# Substitutions in a nanobody against a polymerase beta nucleotidyltransferase domain

The target was a polymerase beta nucleotidyltransferase domain-containing protein from Gammaproteobacteria; the sequence used may be a single domain of it.

Target sequence: MDCGLNERVIRQIQQVMAENPEIGKAILYGSRAKGNYRNGSDIDLTLIADNEASLILDSIYQLDEQLDALFLPYSFDLSILSEIDNSNLVQHIQRVGVVFYQKISKNSVEIS

Starting nanobody (VHH): EVQLVESGGGLVQAGGSLRLSCVASGIDLLSQIMAWYRQPPGNERDWVATIVDDSTIYADSVKGRFTVSRDNAKNTLYLQMNSLEPEDTATYYCWDLDLRIWGQGTLVTVSS

The two are predicted to dock like this:
């Protein structure tokens, strides 16, 4: 993914998300998803709950605290996709969004 | 075996400068997310600075006075500390975020 982030940075963020079982998927959007980012650009991520889980505001606060504790030289803008009221933003995410993190199902078997 | 060894600490007068080194063995520092932390006497270990690729970020308390750099040929991380203040007195540690390992630390004492 060409979002202006080092592979190790991406893995560190993904590892933090994996520590939160309620997160099923994270979608990167904004300038980093479009490829027109600058050095100071935020990392814009919107979250989708795992199938049988729920995401609440505390889920976002906990994730933000965990990401801040990495002390990486980036700022995060976190949201829950189902909670976004702005239809233009939802359409932007649908148009340019890229899967940043996808939870691996424990029962994912490709052979039938 | 991966090791991080700090050196360069010592006694220095307020307003002075020191350069700390962190020499890595068993791993290439260039490929890692590296940080400096410090532990003042009787206190918790505090984050000082992080470097990933060419990007750096500093704690507010050291911005403009401390600079992180690397020497790839020597596999060494540096912390240049200028305009030192008594509150900079601490044991300084380098940290590899990817491996979650610390060096042994080097003591910096700043006298008035």
């Amino acid at each position: 993914m060409d979002c202006g982030l080092n592979e190790r940075v991406i893995r560190q963020i993904q590892q933090v998300m994996a520590e939160n079982p309620e997160i099923g998927k994270a979608i990167l959007y904004g300038s980093r998803a479009k490829g027109n980012y600058r050095n100071g650009s935020d990392i814009d991520l919107t979250l989708i709950a795992d199938n049988e889980a729920s995401l609440i505001l505390d889920s976002i606060y906990q994730l933000d605290e965990q990401l801040d504790a990495l002390f990486l030289p980036y700022s995060f803008d976190l949201s829950i996709l189902s909670e976004i009221d702005n239809s233009n933003l939802v359409q932007h995410i649908q148009r340019v969004g890229v899967v940043f993190y996808q939870k691996i199902s424990k029962n994912s078997v490709e052979i039938s | 075996e991966v090791q991080l060894v700090e050196s360069g600490g010592g006694l220095v007068q307020a307003g002075g400068s020191l350069r700390l080194s962190c020499v890595a063995s068993g791993i290439d520092l260039l490929s890692q997310i590296m940080a400096w932390y410090r532990q003042p006497p009787g206190n918790e270990r505090d984050w000082v600075a992080t470097i990933v690729d060419d990007s750096t970020i500093y704690a507010d308390s050291v911005k403009g006075r401390f600079t992180v750099s690397r020497d790839n040929a020597k596999n060494t991380l540096y912390l240049q500390m200028n305009s030192l203040e008594p509150e900079d007195t601490a044991t300084y540690y380098c940290w590899d975020l990817d491996l979650r390992i610390w060096g042994q630390g080097t003591l910096v004492t700043v006298s008035s």

The site on the target combined helical residues R8, V9, Q12 and L70 with loop residues N6, N39, F71, L72, P73 and Y74, placing a hydrophobic patch beside several amides and a positive charge. Numbering runs sequentially along each chain and follows no antibody scheme.

All structures and binding effects described here came from a prediction model, not from laboratory measurement. Each mutant was built on, and compared with, the best design up to that point, called the reference.

## 1. T50→Q

Relative to the starting design, T50→Q was predicted to make the nanobody a far poorer binder. T50, in CDR2, had hydrogen-bonded to the backbone of target F71, and the mutant could not be placed reliably on the target. Glutamine can also donate a hydrogen bond, but it was probably too long for a position so near the target's main chain.

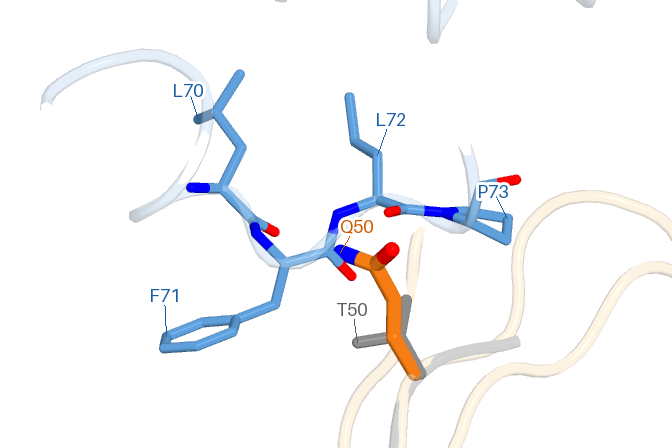
T50→Q overlaid on the reference pose, with the old side chain in gray, the new one in orange and target L70, F71, L72 and P73 in blue. Here and below, any dashes link polar atoms that lie close in one sampled model; the text goes by what most predictions agree on, which may be fewer bonds.

## 2. S31→D

The S31→D mutant was expected to bind more avidly than the reference. In CDR1, S31 had made a backbone hydrogen bond to target R8, whereas D31 made one to target N6. A negative charge near R8 plausibly helped, although no salt bridge appeared in this structure. D31 was carried forward.

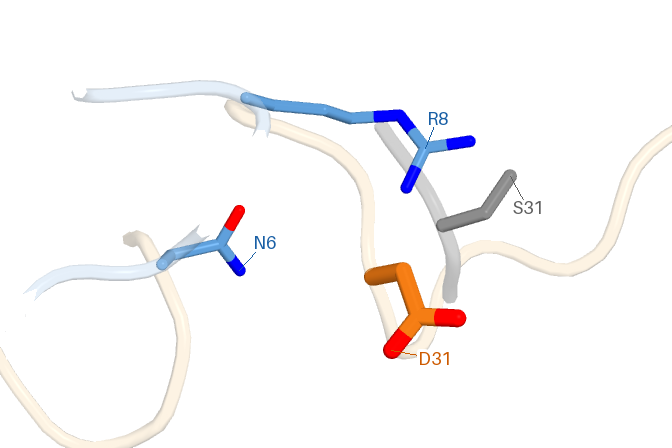
S31→D beside target N6 and R8.

## 3. Q32→Y + D53→H

Given Q32→Y + D53→H, the model expected greatly diminished binding. Q32 in CDR1 had hydrogen-bonded to and rested against target R8, and D53 in CDR2 had done likewise with target N6. The mutant docked differently: Y32 only grazed target K25, while H53 bonded to the backbone of target A49 and leaned on N51. Exchanging two polar contacts for rings may have undone the original fit, though neither substitution could be blamed alone. Both were dropped.

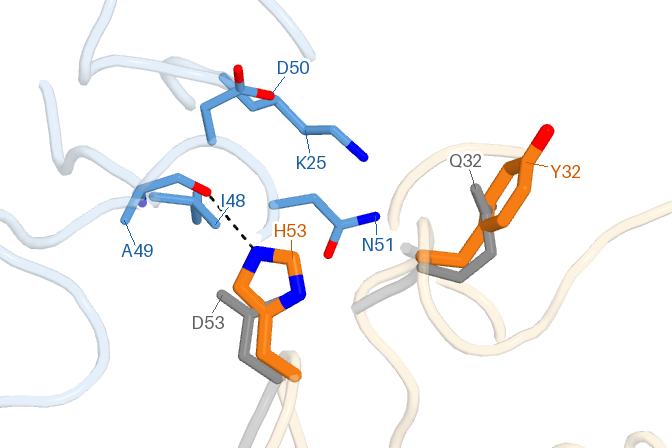
Q32→Y + D53→H near target K25, A49 and N51, with the reference overlaid on the mutant's pose.

## 4. S55→N

Compared with the reference, S55→N gave a better predicted binder. S55 in CDR2 had only lain against target P73. N55 kept that contact and also reached target Y74, packing against it and forming a hydrogen bond. The slightly longer amide apparently spanned a gap that serine could not. The new reference carried D31 and N55.

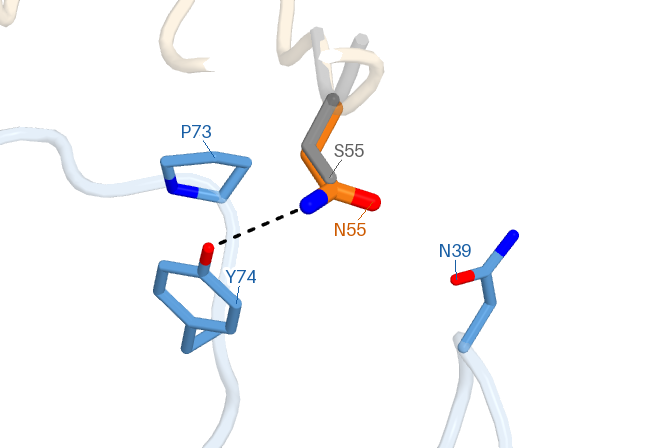
S55→N with target N39, P73 and Y74.

## 5. I33→H

The I33→H mutant was predicted to bind far less avidly than the reference. I33 in CDR1 had nestled against target R8, V9 and L72, and with histidine no dependable complex emerged. A polar, flat ring was probably a poor match for two aliphatic side chains and the hydrocarbon stem of an arginine.

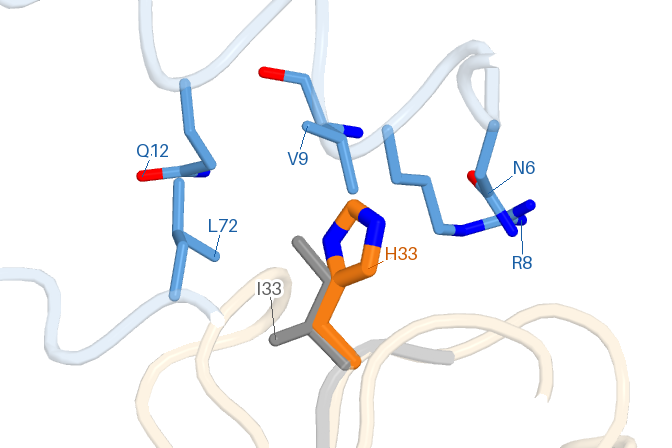
I33→H overlaid on the reference pose, among target R8, V9 and L72.

## 6. D98→Q

With D98→Q, the model expected binding to be sharply diminished. D98 in CDR3 had lain against target R8, formed salt bridges with R8 and R11, and hydrogen-bonded to Q12. The mutant's position on the target was uncertain. Glutamine retains hydrogen-bonding ability but is neutral and longer, so the lost charge pairing was the likeliest cause.

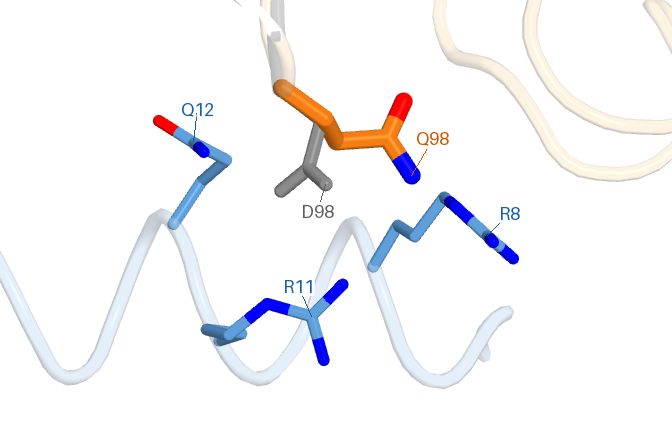
D98→Q overlaid on the reference pose, facing target R8, R11 and Q12.

## 7. I33→F + R100→I

Relative to the reference, I33→F + R100→I made a much poorer binder in the prediction. I33 had contacted target R8, V9 and L72, and R100 in CDR3 had hydrogen-bonded to target Q12. No reliable arrangement was found for the mutant. Phenylalanine may have crowded the patch, and an isoleucine side chain cannot hydrogen-bond, but the two effects were not separated.

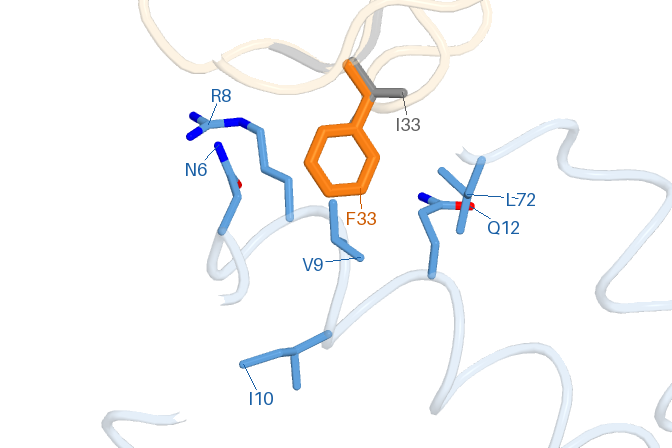
I33→F overlaid on the reference pose, near target R8, V9, Q12 and L72.

## 8. I33→L + T50→Y

The I33→L + T50→Y mutant was expected to bind much less avidly than the reference. It altered both the packing against target R8, V9 and L72 and the bond to the target F71 backbone, and its docking was unreliable. Tyrosine was plausibly too large for position 50. Whether leucine alone would be tolerated at 33 remained open.

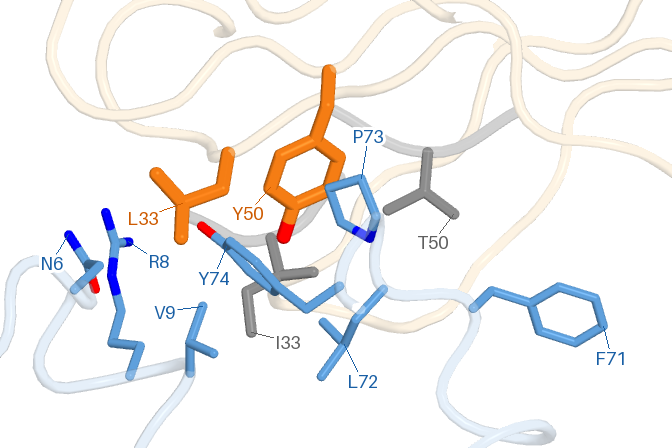
I33→L + T50→Y with target R8, V9, F71 and L72.

## 9. I33→R + D53→N

Given I33→R + D53→N, computed binding fell steeply, and no trustworthy complex was obtained. Arginine would have brought a positive charge onto the hydrophobic patch beside target R8, a likely mismatch. Asparagine could in principle have preserved the hydrogen bond from D53 to target N6, but its own effect was unknown.

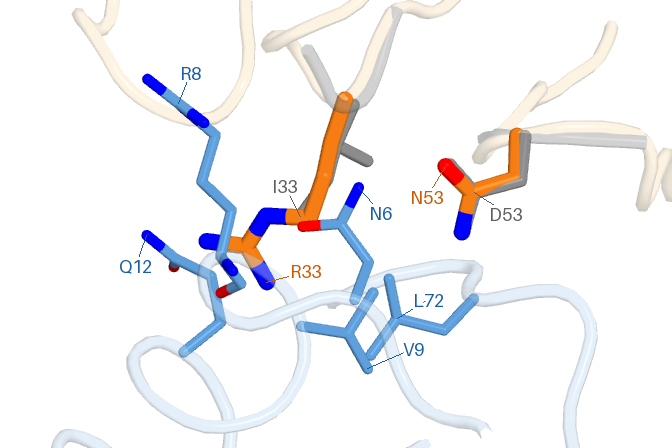
I33→R + D53→N overlaid on the reference pose, by target N6, R8, V9 and L72.

## 10. Q32→R + I57→T

Against the reference, Q32→R + I57→T was predicted to yield a better binder. R32 still lay along target R8, but it lost glutamine's hydrogen bond and brought two positive charges together. In CDR2, T57 touched target P73 as isoleucine had.

Those local contacts did not explain the gain, which may have arisen nearby: binder D31 now packed against target R8 and formed a salt bridge with it, and binder T50 added packing against target F71. Neither substitution could be credited alone, and both joined D31 and N55 in the reference.

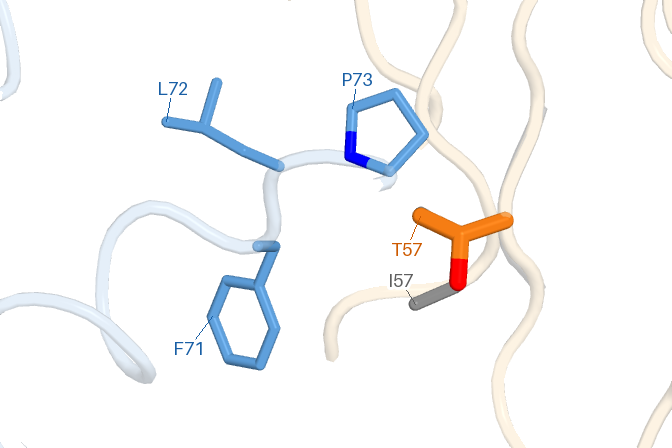
I57→T beside target F71, L72 and P73.

## 11. T50→W

The T50→W mutant was modelled as binding far less avidly than the reference. T50 had both bonded to and packed against target F71, whereas the mutant found no well-defined placement. Together with the glutamine result, this suggested a tight space suited to a small hydroxyl-bearing residue.

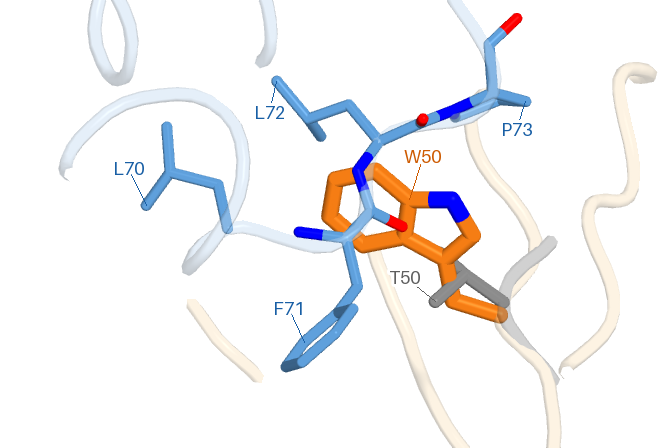
T50→W overlaid on the reference pose, against target L70, F71, L72 and P73.

## 12. V52→I

Given V52→I, the model expected strongly diminished binding. V52 in CDR2 had sat among target N6, V9 and P73, and the mutant could not be docked with confidence. Isoleucine is similarly hydrophobic and only one carbon larger, which pointed to a strict limit on size.

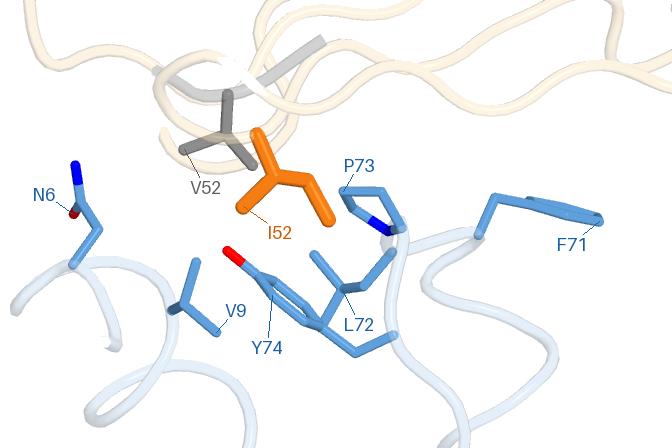
V52→I overlaid on the reference pose, among target N6, V9 and P73.

## 13. I33→W

Relative to the reference, I33→W produced a far poorer predicted binder. The isoleucine contacts with target R8, V9 and L72 gave way to an uncertain complex. Hydrophobic character alone was apparently not enough, and the patch seemed to need a compact aliphatic shape.

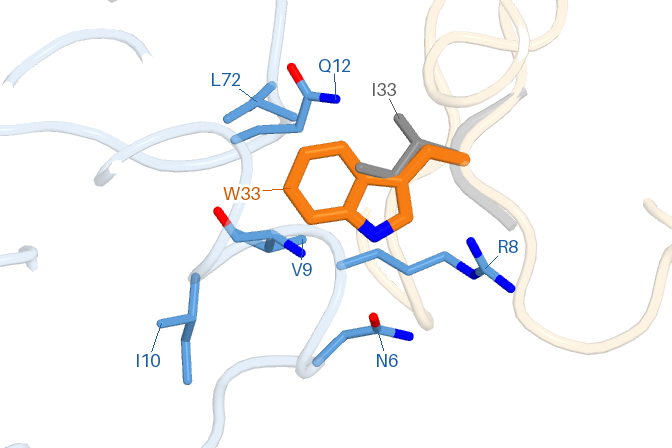
I33→W overlaid on the reference pose, next to target R8, V9 and L72.

## 14. V52→L

The V52→L mutant was predicted to bind much less avidly than the reference. L52 kept valine's contacts with target N6, V9 and P73 and added Y74. However, binder D31 lost its packing and salt bridge with target R8, and binder D53 lost its hydrogen bond to target N6. The larger side chain probably displaced its neighbours, gaining one contact at the cost of more valuable ones.

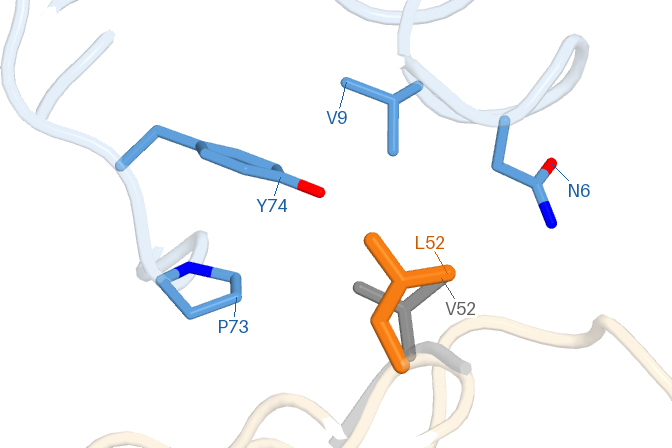
V52→L with target N6, V9, P73 and Y74.

## 15. V52→H + N55→S

With V52→H + N55→S, expected binding was greatly diminished, and the model settled on no reliable complex. V52 had fitted against target N6, V9 and P73, while N55 in this reference had hydrogen-bonded to both target N39 and Y74. A ring at 52 would conflict with the apparent size limit, though shortening residue 55 may also have contributed.

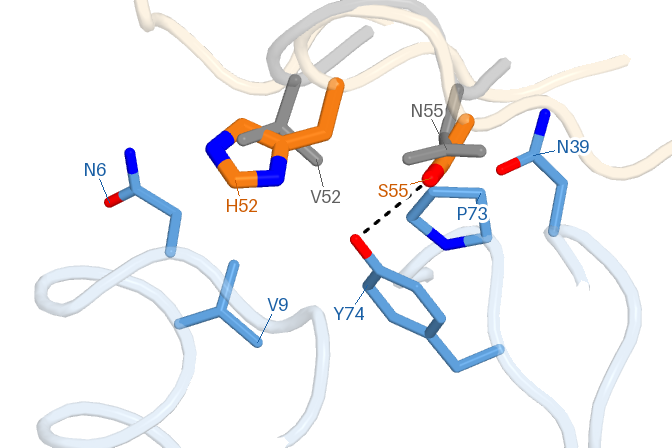
V52→H + N55→S near target N6, V9, N39, P73 and Y74.

## 16. R32→I

Compared with the reference, R32→I was predicted to make a far poorer binder. It removed the like-charge pairing with target R8 but also the packing there, and I32 merely brushed target N6. Binder D31 lost its backbone bond to N6 along with its packing and salt bridge with R8.

New contacts did not compensate: binder V52 reached target Y74, binder D96 formed a salt bridge with target R8, and binder D98 packed against that arginine. R32 may have helped to hold CDR1 where D31 could engage the target.

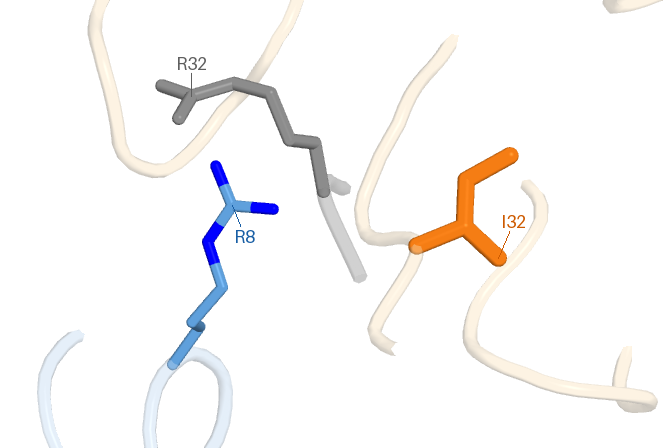
R32→I beside target R8.

## 17. T57→L

The T57→L mutant was expected to bind about as well as the reference. L57 retained the contact with target P73 and added one with F71, to no evident benefit. The position seemed to accept either a polar or an aliphatic side chain of modest size. T57 stayed in the reference.

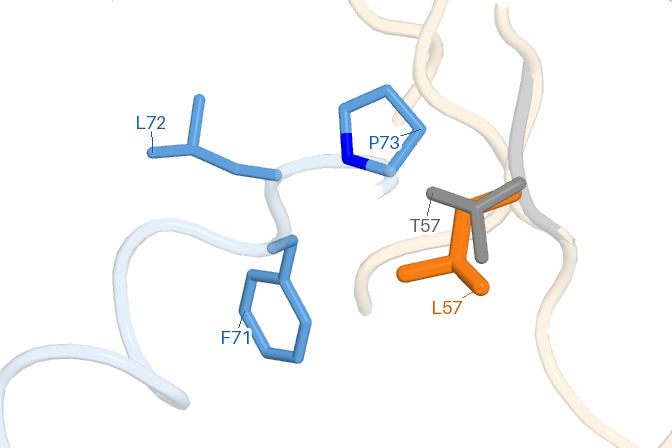
T57→L with target F71, L72 and P73.

## 18. T57→W

Given T57→W, the model expected severely diminished binding. T57 had rested on target P73, but the tryptophan mutant had no dependable placement. The indole ring probably exceeded the space that had accommodated threonine, isoleucine and leucine.

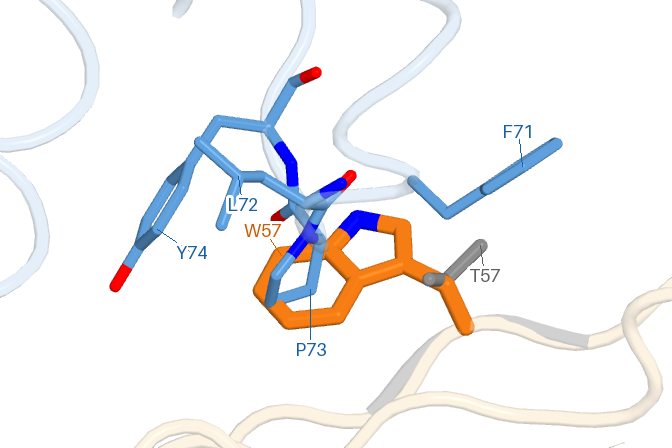
T57→W overlaid on the reference pose, near target F71, P73 and Y74.

## 19. R32→Q + N55→S

Relative to the reference, R32→Q + N55→S, which restored two starting residues, gave a poorer predicted binder. Q32 regained its hydrogen bond to target R8, while S55 kept its contact with target P73 but lacked the bonds to N39 and Y74. Binder D31 lost its packing and salt bridge with target R8, and binder T50 its packing against target F71. T57 was still present, so it apparently could not sustain those contacts by itself. The cost could not be divided between the two reversions, and neither was kept.

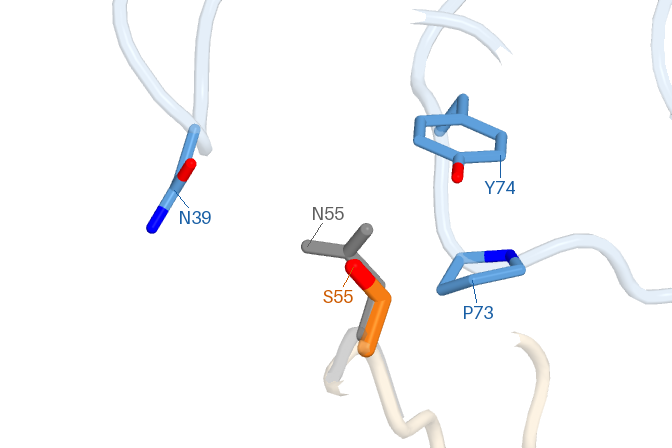
N55→S with target N39, P73 and Y74.

## The final design

The best design was mutant 10, carrying S31→D + Q32→R + S55→N + I57→T. It was predicted to bind far better than the starting nanobody, and its interface was modelled with confidence.

Final sequence: EVQLVESGGGLVQAGGSLRLSCVASGIDLLDRIMAWYRQPPGNERDWVATIVDDNTTYADSVKGRFTVSRDNAKNTLYLQMNSLEPEDTATYYCWDLDLRIWGQGTLVTVSS

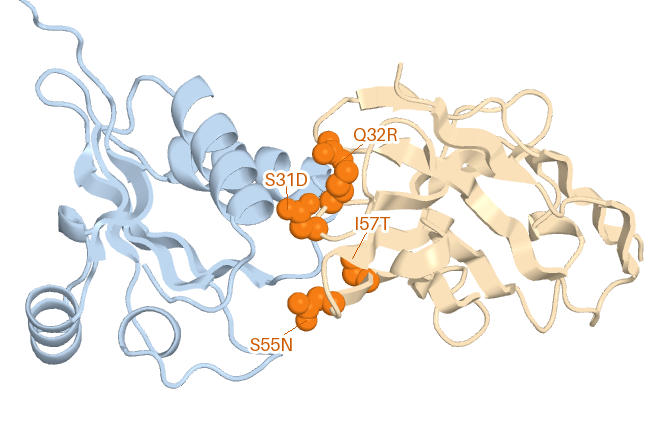
The whole final complex, with the target in pale blue, the binder in pale orange and the side chains that differ from the start as orange spheres.

## What this target wants from a binder

The predictions favored a compact, closely fitted core on the binder: isoleucine at 33 against target R8, V9 and L72, threonine at 50 bonded to the target F71 backbone, and valine at 52 among target N6, V9 and P73. Binder W47 and L97, which were never varied, added packing against target F71 and against Q12 and L70, respectively.

Around that core, they favored acidic residues at binder positions 31 and 98 to pair with target R8, and an amide at 55 to reach target N39 and Y74. Binder D53 supplied a hydrogen bond to target N6, although it was never changed alone. Position 32 suited a long polar side chain lying along R8, with arginine in the best design despite its charge. Position 57 accepted threonine or leucine about equally.

The changes to avoid, by these predictions, were rings at 33, larger residues at 50 or 52, neutral glutamine at 98, isoleucine at 32 and tryptophan at 57. Even one extra carbon in the core could be costly, and added hydrophobic contact did not make up for disturbing the polar bonds to target N6 and R8.